# Mutating a nanobody against a STAS domain

A lone cysteine sits on a beta strand in the binding site of this target, a STAS domain-containing protein from Magnetospirillum. The starting nanobody lays its CDR3 loop along that strand and against a neighbouring helix. All structures and binding effects here are computed, not measured.

Target: MDGGIVICLTGRVDYAAVGSFTSIIETAQELSPKRLLVDMTQVSGIDSVGFGLMIMLREALPTAQIVLSGAEGVAKRLLGLFDASSLFEIRE

Starting nanobody: QVQLVESGGGVVQAGGSLRLSCAASGSISGVSTMAWYRQAPGNVRRLVAAIRVGDGSTNYEDSVRGRFTISRDNAENTVSLQMNSLKPEDTAIYYCNVGWIGPNGRYVIQSWGQGTQVTVSS

Numbering is sequential along each chain, not by an antibody scheme. Mutated residues always belong to the binder.

## S29->R and S111->P

S29 in CDR1 hydrogen-bonds to target E30, while S111 in CDR3 grazes target G4 and I5. How would arginine and proline, respectively, change engagement?

They are predicted to weaken it greatly. No reliable binding pose emerges. Proline may distort CDR3, but either mutation could be responsible.

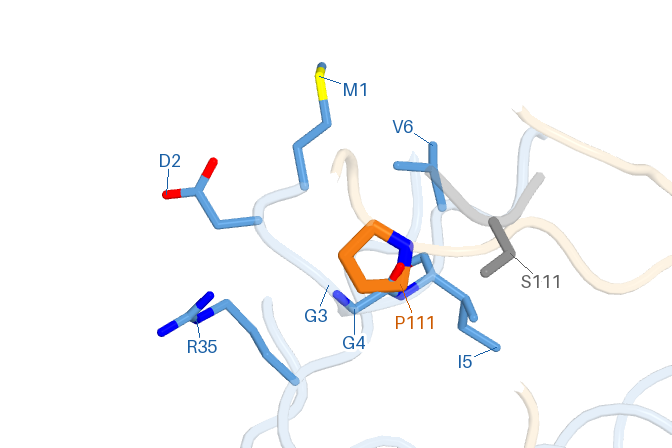
S111->P with target G4, I5 and V6; the old side chain is gray, the new orange and the target blue. Here and below, any dashes link polar atoms that lie close in one sampled model; the discussion ignores those that don't recur across predictions.

## R106->Y

R106 in CDR3 pairs backbones with target T10 and also hydrogen-bonds to the backbone of target T10 and R12. Should a tyrosine mutant bind worse than the starting design?

Yes, it is predicted to bind far worse. Its placement is uncertain; perhaps this version of the loop cannot seat the ring well enough to replace arginine's bonds.

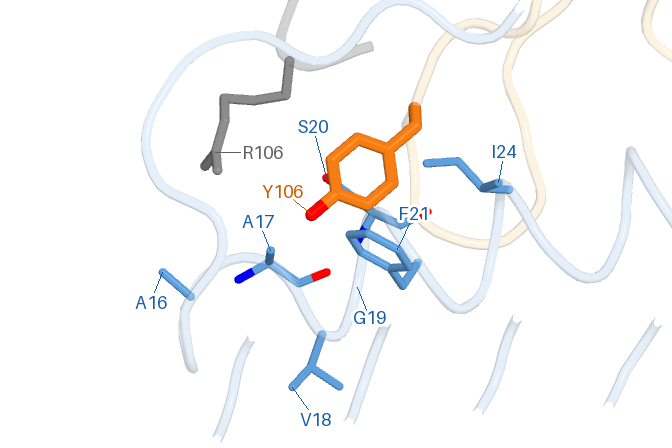
R106->Y with target A17, S20 and F21.

## S111->D

S111 lightly brushes target G4 and I5. Where does an aspartate mutant stand against the starting design?

It falls far behind in predicted binding, with no dependable pose. The negative charge may be unwelcome near target D2.

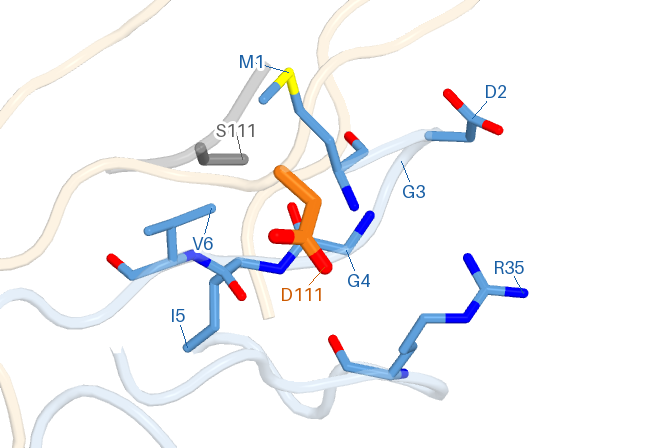
S111->D with target D2, G4 and I5.

## S29->V and I109->K

S29 bonds to target E30, and I109 in CDR3 nestles among target I5, I7, I24 and T27. Is valine at 29 with lysine at 109 favourable?

No, the pair is predicted to be highly unfavourable. The complex is unresolved. Burying a charge among isoleucines is probably costly, although valine also removes a bonding hydroxyl.

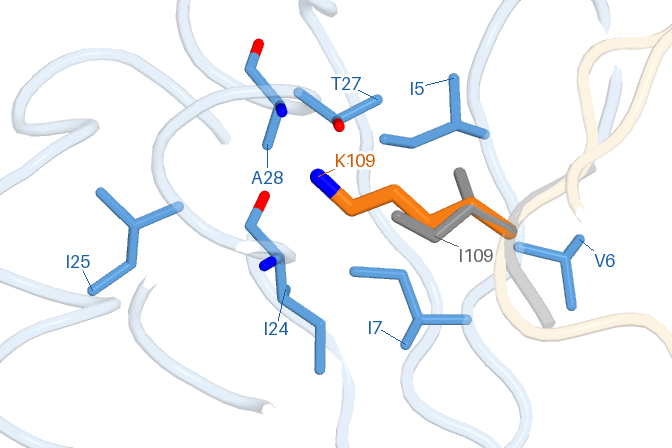
I109->K with target I5, I7, I24 and T27.

## W100->T and Y107->H

Two CDR3 rings rest on the target helix: W100 against its T27 and L31, and Y107 against its S20, S23 and I24. Do threonine and histidine strengthen the hold?

No, predicted binding gets much weaker. New contacts cannot be assigned, but shrinking both residues probably sacrifices packing.

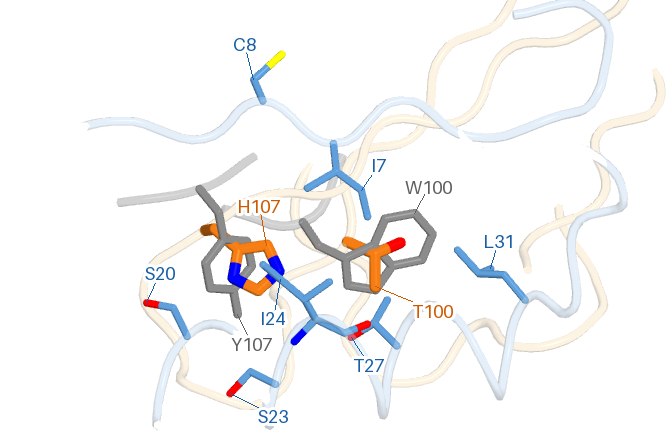
W100->T and Y107->H with target S20, I24, T27 and L31.

## G105->I and I109->W

G105 in CDR3 skims target T10, while I109 fits between the target's strand and helix. How would isoleucine and tryptophan change engagement?

Modelled engagement drops sharply, and no clear pose remains. Tryptophan may be too bulky, or the loop may need glycine's flexibility.

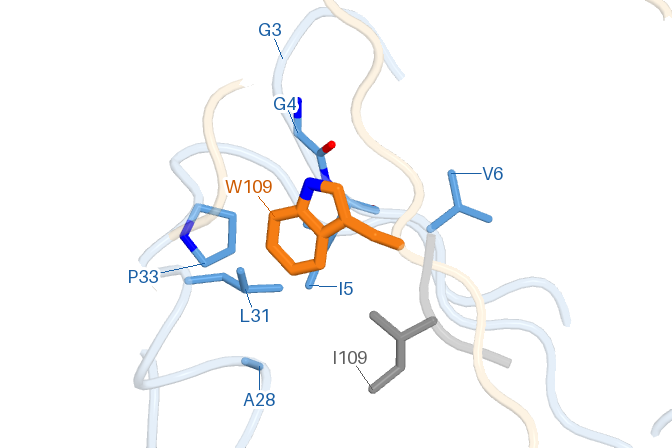
I109->W with target I5, A28 and L31.

## R106->I

R106 bonds to the target backbone at T10 and R12. Should an isoleucine mutant bind worse than the starting design?

Yes, much worse binding is expected. It docks unreliably, plausibly because a short, branched hydrocarbon cannot supply side-chain hydrogen bonds.

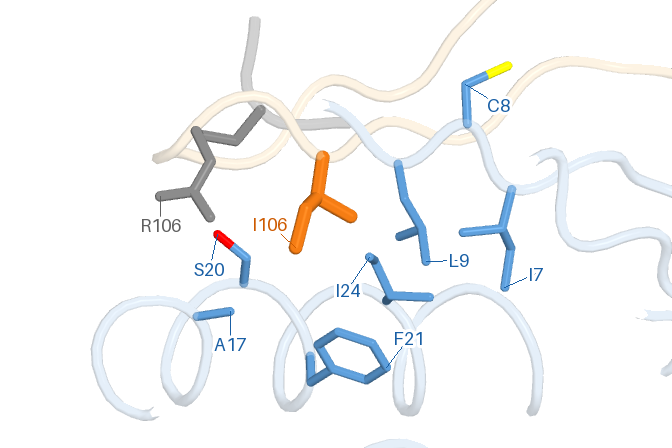
R106->I with target L9, A17 and F21.

## V108->P

V108 in CDR3 pairs backbones with the target's cysteine, C8. Where does a proline mutant stand?

It is predicted to trail the starting design by a wide margin, without a settled pose. Proline lacks an amide hydrogen and probably interrupts strand pairing.

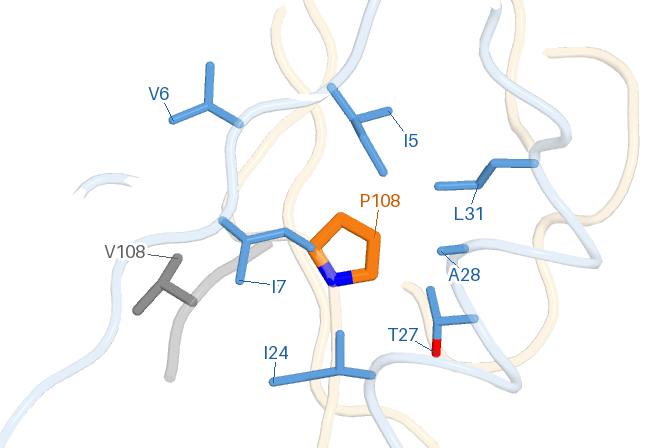
V108->P with target V6, I7 and I24.

## Q110->N and S111->N

Q110 in CDR3 pairs backbones with target V6, and S111 grazes target G4 and I5. Are two asparagines favourable?

No, they are computed to be very unfavourable. The pose is doubtful. Asparagine's low preference for strands could matter at either position.

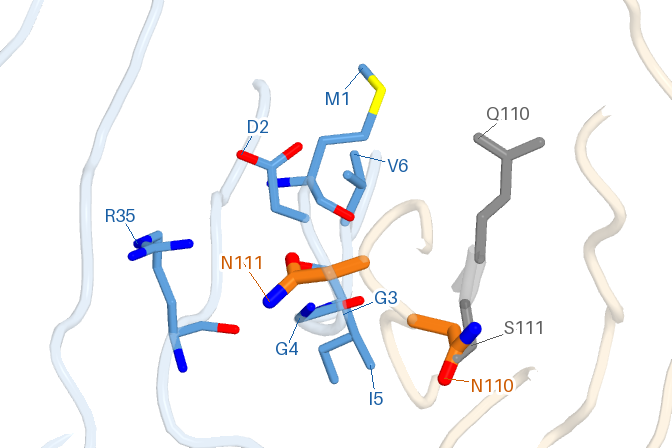
Q110->N and S111->N with target G4, I5 and V6.

## W100->F and R106->V

W100 covers target T27 and L31, while R106 bonds to target T10 and R12. Do phenylalanine and valine strengthen the hold?

No, the predicted hold is far weaker, and no trustworthy complex forms. The smaller ring, the loss of arginine's bonds, or both may be responsible.

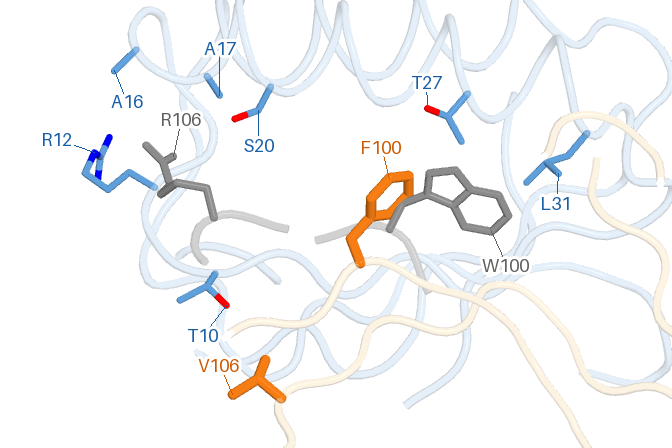
W100->F and R106->V with target T10, R12, T27 and L31.

## Q110->L

Q110 meets target V6 through its backbone. How would leucine change engagement?

It is predicted to weaken engagement severely, leaving the pose uncertain. Leucine could make the same backbone bond, so the contacts do not explain this.

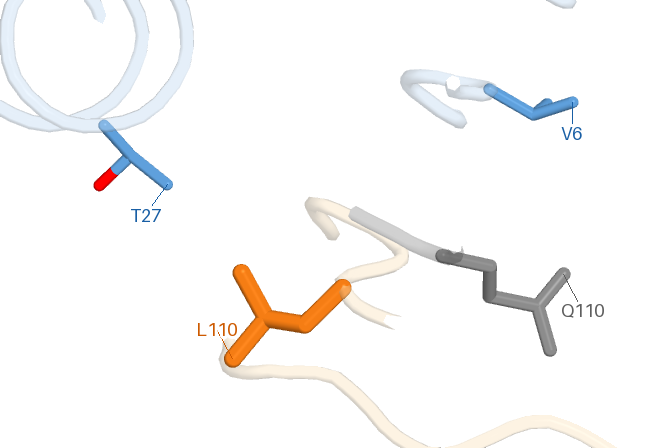
Q110->L with target V6 and T27.

## V108->E

V108 pairs with target C8. Should a glutamate mutant bind worse than the starting design?

Yes, far worse by prediction. No convincing arrangement appears. Valine's strong preference for strands may support the pairing better than charged glutamate does.

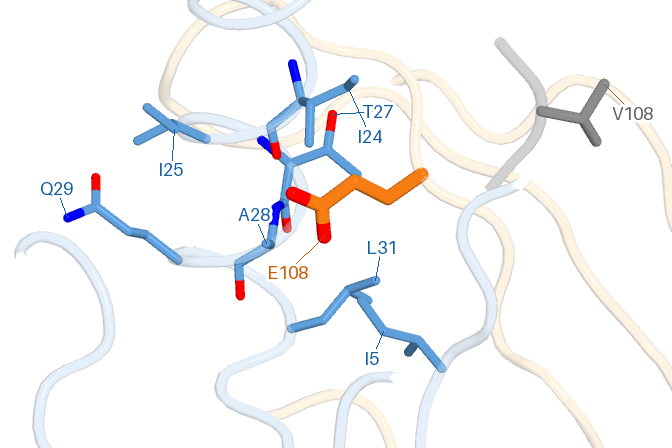
V108->E with target I5, I24 and T27.

## V31->A

V31 in CDR1 makes no lasting target contact. Where does an alanine mutant stand against the starting design?

It is far ahead in predicted binding and becomes the best design so far, so A31 is carried forward. Alanine has no steady target contact either. An effect on loop shape is possible, but the contacts offer no explanation.

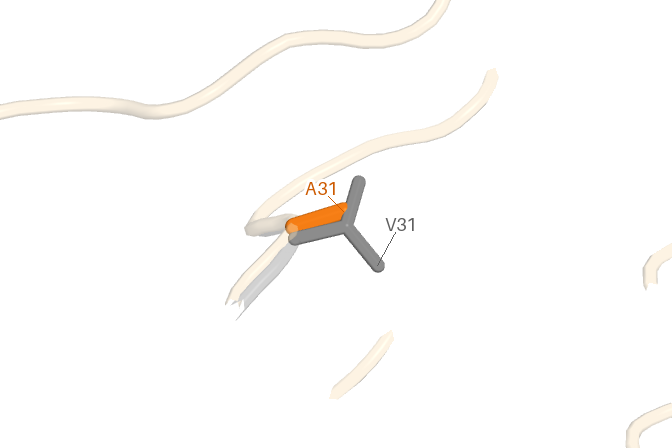
V31->A, with no target residue close enough to draw.

## R106->Y with A31 present

R106 still bonds to target T10 and R12. Is tyrosine favourable in this setting?

No, it is predicted to be strongly unfavourable against the best design so far. The pose is again unreliable, suggesting that A31 alone does not accommodate the ring.

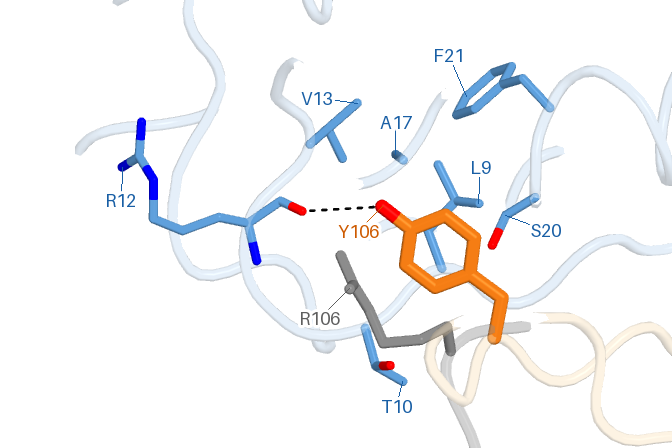
R106->Y with target T10, R12, A17 and S20.

## S111->K

S111 makes only glancing contact with target G4 and I5. Does lysine strengthen the hold?

Yes, predicted binding improves, and K111 joins A31 in the best design so far. Lysine hydrogen-bonds to the backbone of target G4 and lies against target I5, while binder Q114 gains a hydrogen bond to target D2. Its reach and positive charge may suit this spot better than short, acidic aspartate.

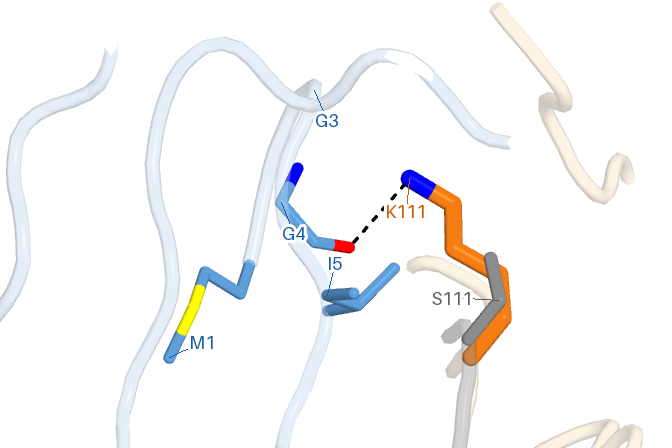
S111->K with target G3, G4 and I5.

## R106->P

R106 now keeps just its backbone pairing with target T10. How would proline change engagement?

Predicted engagement weakens greatly, so arginine stays. P106 and binder Y107 touch target T10, and binder K111 bonds to the backbone of target G3. However, the T10 pairing disappears, as does the bond from binder Q114 to target D2. These losses apparently outweigh the gains.

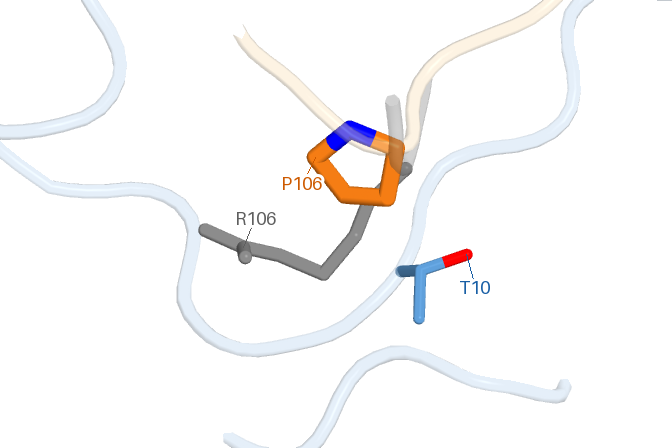
R106->P with target T10.

## V108->P with A31 and K111 present

V108 retains its backbone bond to target C8. Should a proline mutant bind worse than the best design so far?

Yes, it is expected to bind much worse and is set aside. Its pose is undefined, again consistent with broken strand pairing.

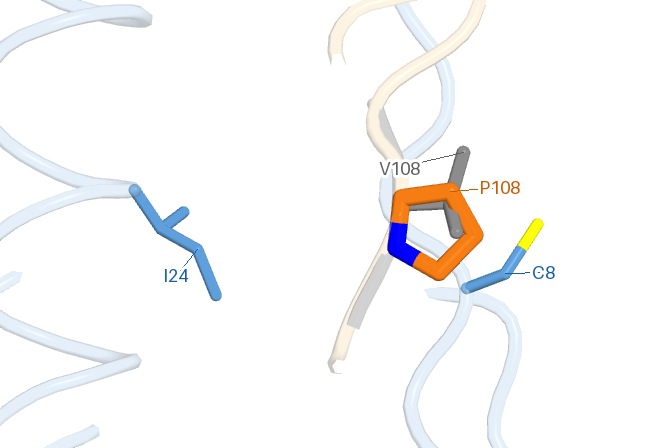
V108->P with target C8 and I24.

## G99->A and R106->Y

G99 in CDR3 has no persistent target contact, while R106 pairs with target T10. Where does a mutant with alanine and tyrosine stand?

It moves ahead of the best design so far in predicted binding, and both mutations are kept. Y106 preserves the pairing, hydrogen-bonds to the backbone of target R12, and nestles against target T10, G11, R12, A17 and S20. A99 makes no steady contact. Since tyrosine fares badly in earlier settings, A99, K111 or both may help position it, but neither new mutation can be credited alone.

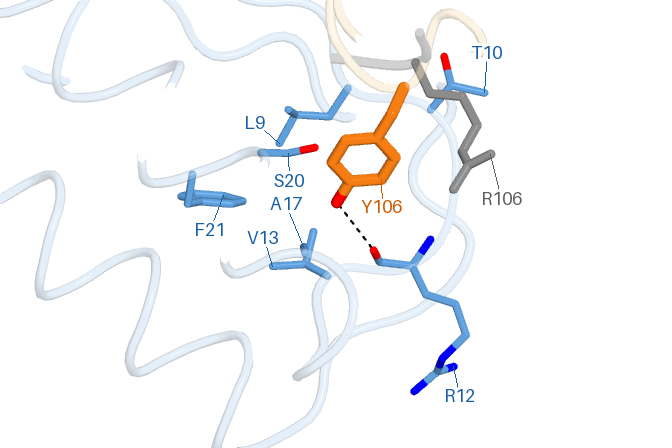
R106->Y with target T10, R12, A17 and S20.

## What this target wants

The best design overall carries V31->A, G99->A, R106->Y and S111->K. Its interface is confidently modelled, and it is predicted to bind far better than the start.

Final nanobody: QVQLVESGGGVVQAGGSLRLSCAASGSISGASTMAWYRQAPGNVRRLVAAIRVGDGSTNYEDSVRGRFTISRDNAENTVSLQMNSLKPEDTAIYYCNVAWIGPNGYYVIQKWGQGTQVTVSS

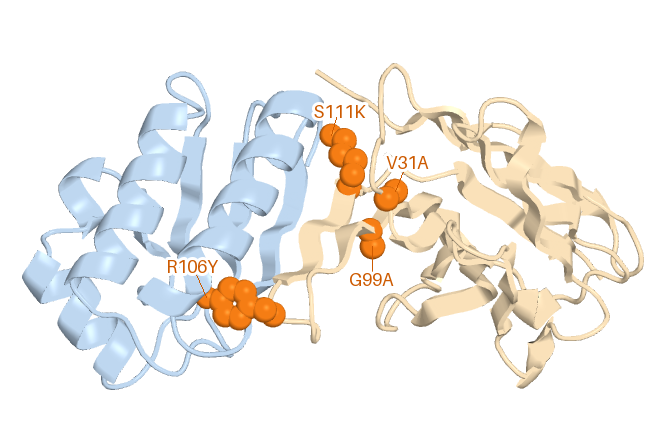
The final complex, with the target pale blue, the binder pale orange and mutated side chains as orange spheres.

The predictions favour a CDR3 that extends the target's sheet, pairing binder positions 106, 108 and 110 with target T10, C8 and V6. They favour keeping V108 and Q110, a medium-sized hydrophobic I109 between strand and helix, and large aromatics at 100 and 107. At the edge, binder Q1 meets target S32 and K34, binder V2 meets target L31, and binder S27 bonds to target E30.

They also prefer lysine at 111 and, despite its lack of contacts, alanine at 31. Tyrosine at 106 is favoured only in the design that also has A99 and K111; elsewhere arginine fares better. The predictions argue against proline in the paired strand, isoleucine at 106, leucine at 110 and acids at 108 or 111, and, less certainly, against charge or extra bulk at 109.